Shaping a nanobody against a DUF4180 domain-containing protein

The target is a DUF4180 domain-containing protein from the Bacteroidota/Chlorobiota group, possibly one domain of a longer chain. The site spans a helix face, the neighbouring edge of a beta strand and part of a second helix. The binder is a 124-residue nanobody. All structures and binding outcomes here come from computation, not measurement.

Target sequence: MKIILIIGMNTHTIDYTNPELPKGITAEMIEQGTKATVNKLSSIGFQAELFLIDAGTVAPGNLEQLVRRVNYDGIVVGNGIRGVASNFILFEQIINIIHENAPKSKIIFNTLPNNTDEAVKRWL

Starting nanobody: EVQLVESGGGVVQPGGSLRLSCAASGFEFSKEFMYWYRQAAGIERELIASIFSVTLIDYVDSVKGRFTISRDNSENTMYLQMNSLRAEDTGLYYCAAFVHLRESRYLIRPRMYWGQGTLVTVSS

Co-folded model of the target and the binder:
Amino acid sequence: MKIILIIGMNTHTIDYTNPELPKGITAEMIEQGTKATVNKLSSIGFQAELFLIDAGTVAPGNLEQLVRRVNYDGIVVGNGIRGVASNFILFEQIINIIHENAPKSKIIFNTLPNNTDEAVKRWL
Amino acid sequence: EVQLVESGGGVVQPGGSLRLSCAASGFEFSKEFMYWYRQAAGIERELIASIFSVTLIDYVDSVKGRFTISRDNSENTMYLQMNSLRAEDTGLYYCAAFVHLRESRYLIRPRMYWGQGTLVTVSS
Repeated sequence: MKIILIIGMNTHTIDYTNPELPKGITAEMIEQGTKATVNKLSSIGFQAELFLIDAGTVAPGNLEQLVRRVNYDGIVVGNGIRGVASNFILFEQIINIIHENAPKSKIIFNTLPNNTDEAVKRWL
Repeated sequence: EVQLVESGGGVVQPGGSLRLSCAASGFEFSKEFMYWYRQAAGIERELIASIFSVTLIDYVDSVKGRFTISRDNSENTMYLQMNSLRAEDTGLYYCAAFVHLRESRYLIRPRMYWGQGTLVTVSS
């Protein structure tokens, strides 16, 4: 069984007035979509876990400790991090944490909310 | 403790109907995907239906139009209405939940939980 980490934002800390977010998006919609993604990955043979980062976090040391302890085959970085300008520094920090501590893990980006399974299969 | 308890299985003639129930406890029922699986003798369990909400339901082709999955969040119960039953529908029917357990402030580790199964026999 291959193990995937999905890194995303804690939906209850997101600023939903941010114009970069889809209009009308809610925490519940994001959470439902994430659960659907995890369940889809499970149905095709991947065990997924979620790491959720609070908005405003700097240097997420708990992520570093996690990826040293668990050998993830793939690490998905969600668009809520890499596609939101205010999270650019956080995204850079995440990439460097993975680079330094989990160099055998594939770094994976979905291009749509509902195609993470296709993205994972591209590499694993 | 997560528990799933199926009921409603029995013996029925071809063309008949049965309604299965799955009583759930130990997790936030309304926030998780629920599943029905079945297992015929000598075959691996197969997913036959899934439900999150009235707008997010899926079926395998072999049961579409004959089976209806539903849930009652106030009773923490999932149902499977099986109509136009055929001999090939014979098997153990399992309730399943893919529960998104929070391990820490940051980490969610989903886990699949299973009921004991309820036997459905379709015989002439």

Numbering is sequential along each chain and follows no antibody scheme. Residues belong to the nanobody unless marked as the target's. At the start, CDR1 and CDR2 lie against the helix, where Glu32 forms a salt bridge with target Lys35. CDR3 pairs with the strand through backbone hydrogen bonds from Tyr106 and Ile108 to target Leu52 and Leu50.

1. Phe98Leu, in CDR3, makes predicted binding much stronger than at the start. Phenylalanine lies across target Val38, Asn39 and Ser42, whereas leucine rests on Val38 alone, and the nanobody's Tyr35 now packs against target Asn39. The smaller hydrophobic side chain may let its neighbours settle against the helix. This variant becomes the running best.

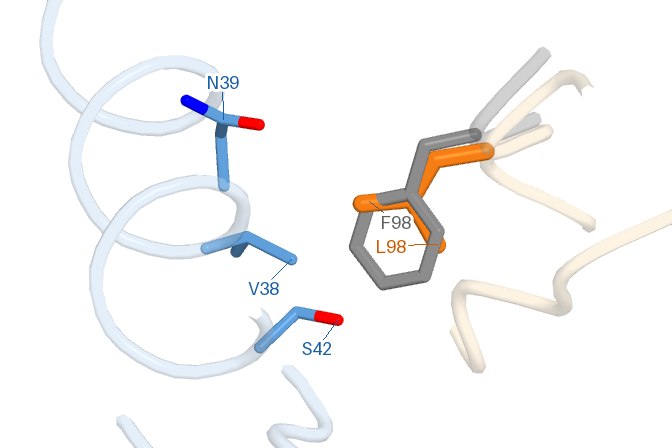
Phe98Leu beside target Val38, Asn39 and Ser42, with the old side chain gray, the new one orange and target residues blue. Throughout, dashed lines are the polar contacts of just the one model drawn; the description keeps to bonds found in a majority of the models.

2. Arg109Lys and Pro110Lys, both in CDR3, give much weaker predicted binding. In the running best, Arg109 forms a salt bridge with target Glu49 and Pro110 touches target Val38. The variant cannot be placed reliably on the target, so its contacts are unknown. A charge beside valine may be unfavorable, but neither substitution can be singled out, and neither is kept.

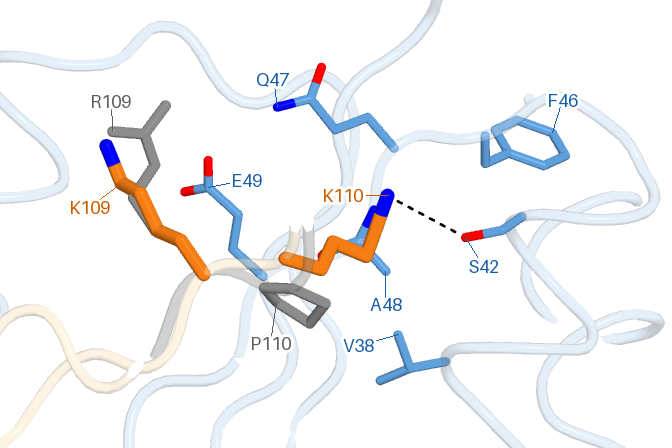
Arg109Lys and Pro110Lys near target Val38, Ser42 and Glu49.

3. With Phe33Thr in CDR1 and Leu107Met in CDR3, predicted binding is much weaker. The Phe33 ring covers target Lys35, Ala36 and Asn39, while threonine offers only a hydrogen bond to Asn39. Met107 keeps leucine's contact with target Leu66 and also reaches target Leu50 and Phe51. Losing the aromatic cover plausibly outweighs these gains. Both substitutions are dropped.

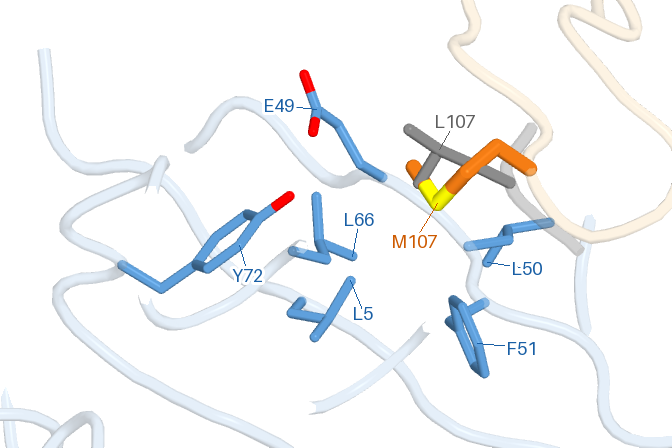
Leu107Met among target Leu50, Phe51 and Leu66.

4. Tyr35Thr in CDR1 and Pro110Phe in CDR3 together give stronger predicted binding. Threonine gives up tyrosine's hydrogen bond and packing with target Asn39 and only grazes it. Phe110 keeps proline's contact with target Val38 and extends to target Leu50, linking hydrophobic side chains of the helix and strand. Elsewhere, Leu47 meets target Ser43 and Leu98 meets target Asn39, while His100 leaves target Val38. Either substitution could supply the gain, and both join the running best.

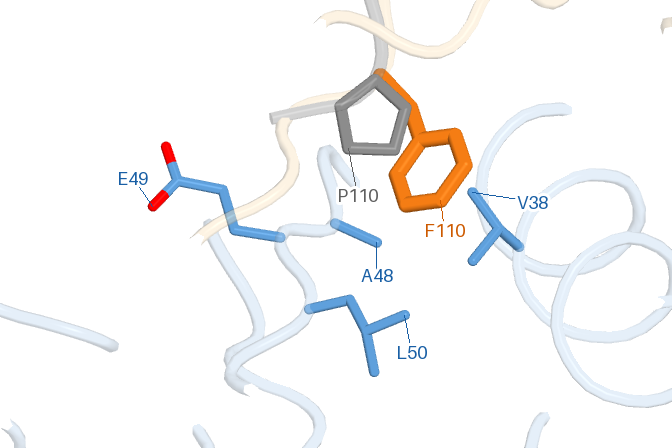
Pro110Phe beside target Val38, Ala48 and Leu50.

5. Tyr106Phe, in CDR3, leaves predicted binding about the same. Either ring lies against target Phe51 and Asn62, and the backbone hydrogen bond to target Leu52 persists, so the hydroxyl appears dispensable. The running best retains tyrosine.

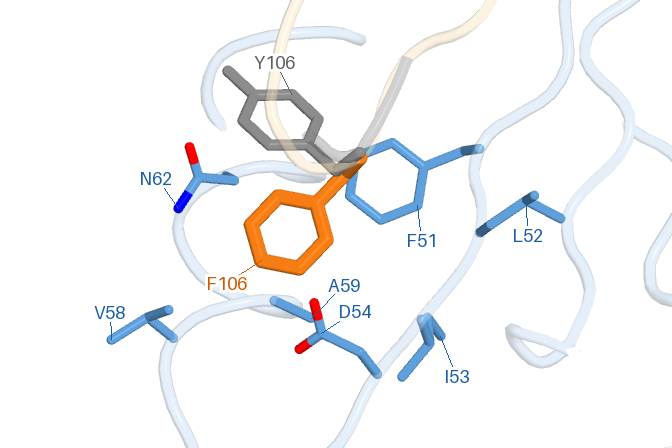
Tyr106Phe near target Phe51, Leu52 and Asn62.

6. Thr35Tyr in CDR1 and Val54Ser in CDR2 make predicted binding much weaker. Tyrosine regains its hydrogen bond and packing with target Asn39, but Leu47 loses target Ser43. Neither residue at position 54 contacts the target consistently. Tyrosine's bulk may hinder seating when Phe110 is present, although an indirect effect of Ser54 is also possible. The running best stands.

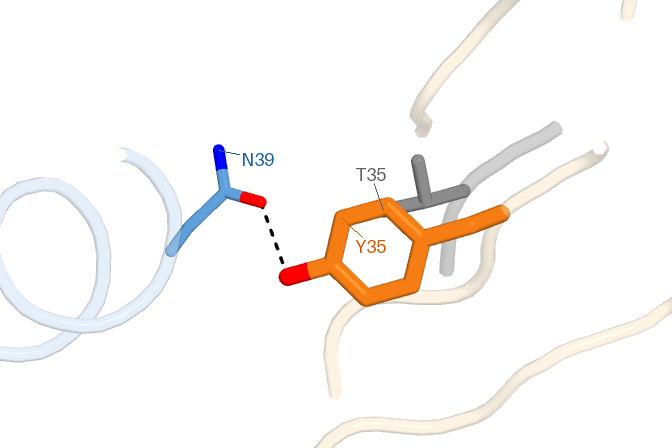
Thr35Tyr next to target Asn39.

7. When Thr35Tyr is paired with Phe52Tyr in CDR2, predicted binding is much weaker. Both rings at position 52 rest on target Gln32. Tyr35 again bonds to target Asn39 while Leu47 parts from target Ser43. The repeated pattern suggests that tyrosine at position 35 costs more than its hydrogen bond returns. Neither substitution carries forward.

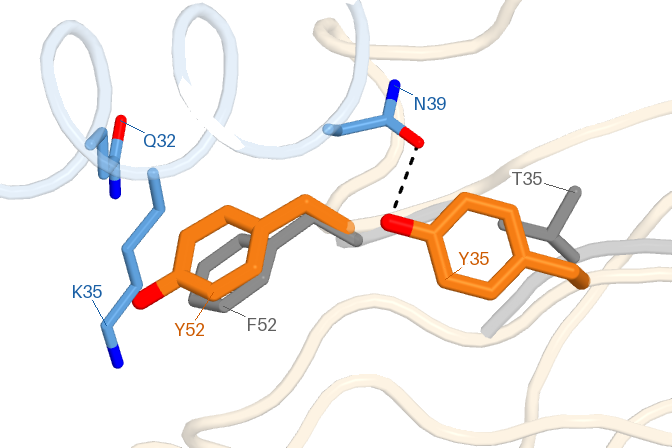
Thr35Tyr and Phe52Tyr with target Gln32, Lys35 and Asn39.

8. Phe52Tyr with Arg105Pro in CDR3 leaves predicted binding essentially unchanged. Tyr52 stays on target Gln32 and adds packing and a hydrogen bond with target Lys35. Proline removes the salt bridge between Arg105 and target Asp54. The effects may cancel, or both may be small. The running best stays as it is.

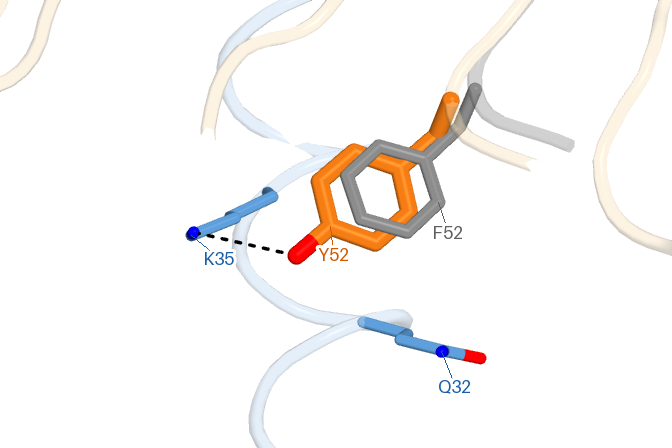
Phe52Tyr beside target Gln32 and Lys35.

9. Thr55Gly in CDR2 and Met112Leu in CDR3 yield stronger predicted binding. Methionine only brushes target Ser42, whereas the branched leucine sits against target Ser42 and Ser43. Position 55 has no lasting contact before or after, though glycine may let CDR2 bend differently. Phe52 gains target Glu31, Leu56 gains target Glu28, and framework Tyr37 forms a hydrogen bond to target Asn39. The backbone bond from Lys31 to target Lys35 disappears, as does Leu47's contact with target Ser43. The nanobody seems to reseat along the helix, through either substitution or both. Both enter the running best.

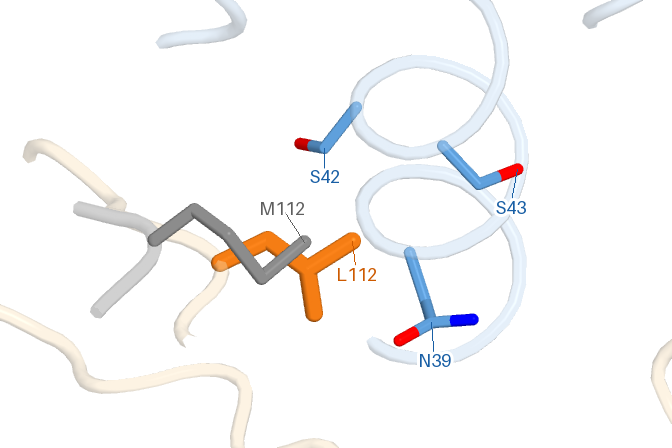
Met112Leu near target Asn39, Ser42 and Ser43.

10. With Arg105Pro and Leu112Asp, both in CDR3, predicted binding is much weaker. Arg105 no longer holds a stable contact in the running best, and proline makes none. Aspartate trades leucine's packing for a hydrogen bond to target Ser42, and the contacts just gained by Tyr37, Phe52 and Leu56 vanish. A carboxylate is costly to withdraw from water, which makes Asp112 the likelier cause. The pair is discarded.

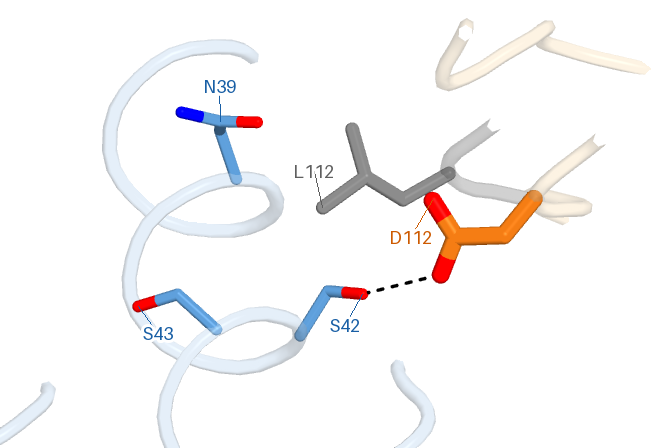
Leu112Asp beside target Asn39, Ser42 and Ser43.

11. Combining Thr35Tyr with Phe110Ala gives much weaker predicted binding. Phe110 by now spans target Lys35, Val38 and Leu50, while alanine scarcely reaches target Val38 and Ala48. Tyr35 bonds to target Asn39, and Tyr37 loses its own bond to that residue. An emptied hydrophobic patch and competition between the tyrosines could both contribute. Thr35 and Phe110 remain.

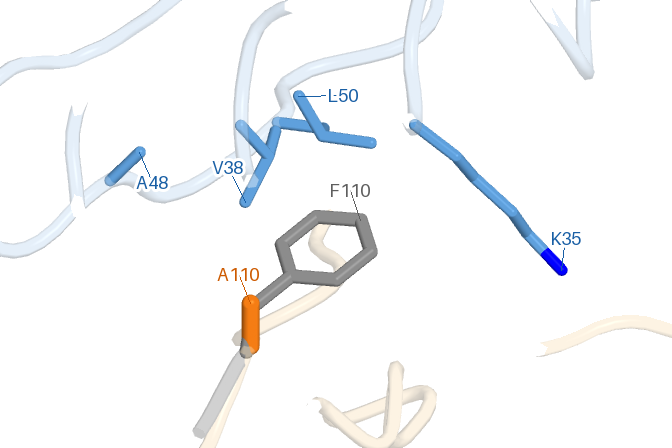
Phe110Ala among target Lys35, Val38, Ala48 and Leu50.

12. Leu98Ile and Arg105Gly, both in CDR3, make predicted binding much weaker. Isoleucine holds target Val38 and Asn39 but misses target Lys35, which leucine now reaches, and CDR2 loses contacts with target Glu28, Glu31 and Gln32. Neither residue at position 105 engages the target steadily. Isoleucine's branching near the backbone may fit poorly, or glycine may loosen the loop. Neither is adopted.

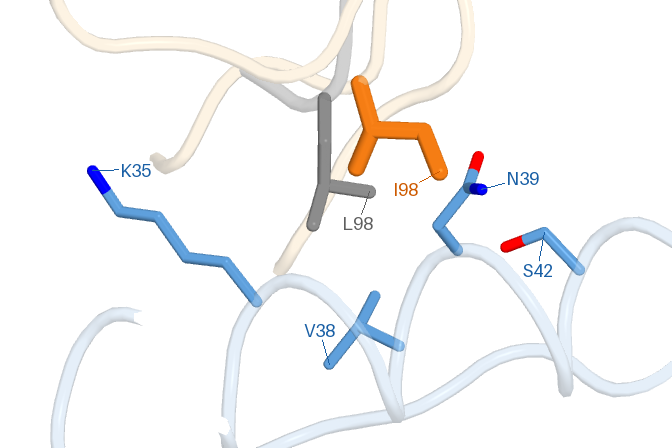
Leu98Ile near target Lys35, Val38 and Asn39.

13. For Arg105Pro with Phe110Ala, predicted binding is much weaker. Position 105 still lacks a regular partner. Ala110 forms a backbone hydrogen bond with target Ala48 but gives up the ring's packing, and Tyr37 loses target Asn39 and Ser43. Since Pro105 is tolerated in variant 8, albeit in a different setting, the missing ring is the more probable cause. The running best is unchanged.

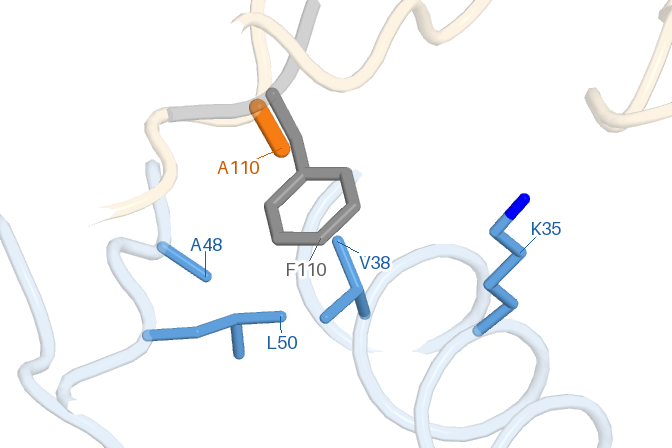
Phe110Ala with target Lys35, Val38, Ala48 and Leu50.

14. Leu112Asp alone gives much weaker predicted binding. As in variant 10, a hydrogen bond to target Ser42 replaces packing on both serines, and Tyr37, Phe52 and Leu56 lose the same contacts. Aspartate is therefore enough to cause the loss, which suggests that even this polar patch prefers a snug, uncharged partner. Leu112 stays.

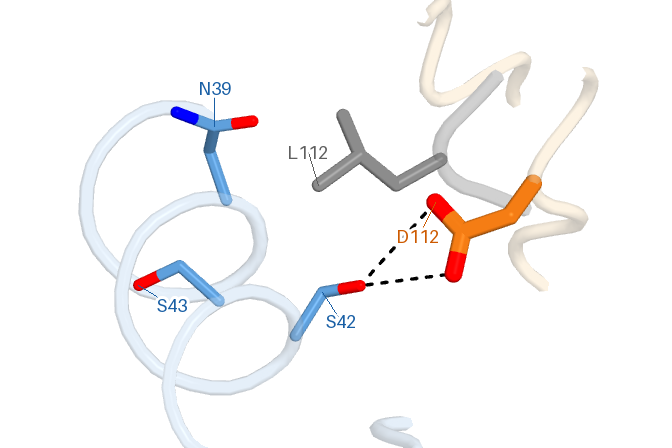
Leu112Asp next to target Asn39, Ser42 and Ser43.

15. Under Tyr106Trp, predicted binding is weaker. Tryptophan keeps the packing on target Phe51 and Asn62 and the backbone bond to target Leu52, so local contacts do not explain the result. Farther away, Tyr37, Phe52 and Leu56 lose contacts with the helix, hinting that the larger ring shifts the whole nanobody. Tyrosine is retained.

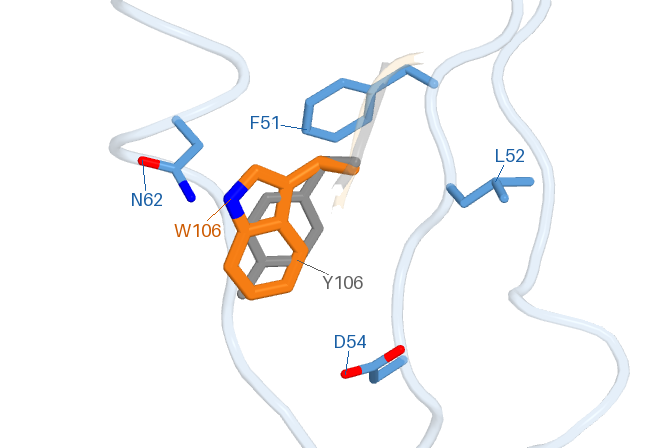
Tyr106Trp beside target Phe51, Leu52, Asp54 and Asn62.

The overall best is variant 9, which carries Tyr35Thr, Thr55Gly, Phe98Leu, Pro110Phe and Met112Leu. Its modelled interface is confident, and its predicted binding is much stronger than that of the starting nanobody.

Final nanobody: EVQLVESGGGVVQPGGSLRLSCAASGFEFSKEFMTWYRQAAGIERELIASIFSVGLIDYVDSVKGRFTISRDNSENTMYLQMNSLRAEDTGLYYCAALVHLRESRYLIRFRLYWGQGTLVTVSS

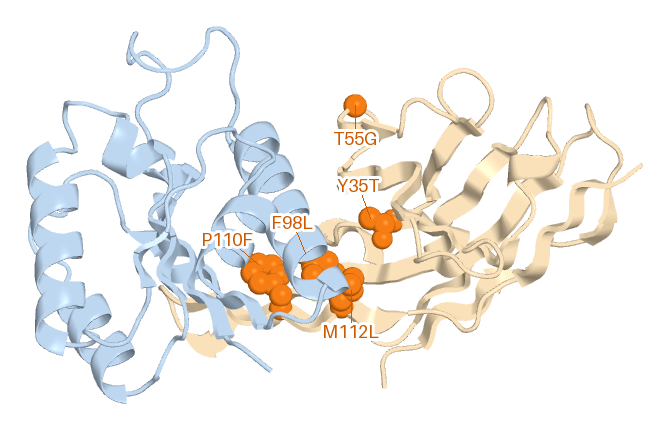
The final complex, with the target pale blue, the nanobody pale orange and side chains that differ from the start as orange spheres.

Against this target, the predictions favor well-sized hydrophobic side chains along the helix. These are leucine at 98 against target Val38, phenylalanine at 110 between target Val38 and Leu50, and leucine at 112 over target Ser42 and Ser43. Aromatic rings at 33 and 52 cover more of the helix, and Glu32 pairs with target Lys35. The favored design also has the small Thr35 and Gly55, with Tyr37 supplying the hydrogen bond to target Asn39. Along the strand, it preserves backbone pairing at 106 and 108 and the salt bridge from Arg109 to target Glu49. Tyrosine or phenylalanine suits position 106, while arginine at 105 appears less important as a contact.

The predictions most directly disfavor phenylalanine at 98, aspartate at 112 and, less severely, tryptophan at 106. Evidence from paired substitutions also argues against tyrosine at 35 and alanine at 110, and more tentatively against threonine at 33, isoleucine at 98 and the lysine pair at 109 and 110. At positions 33, 110 and 112, variants that trade close packing for a hydrogen bond are all predicted to bind more weakly.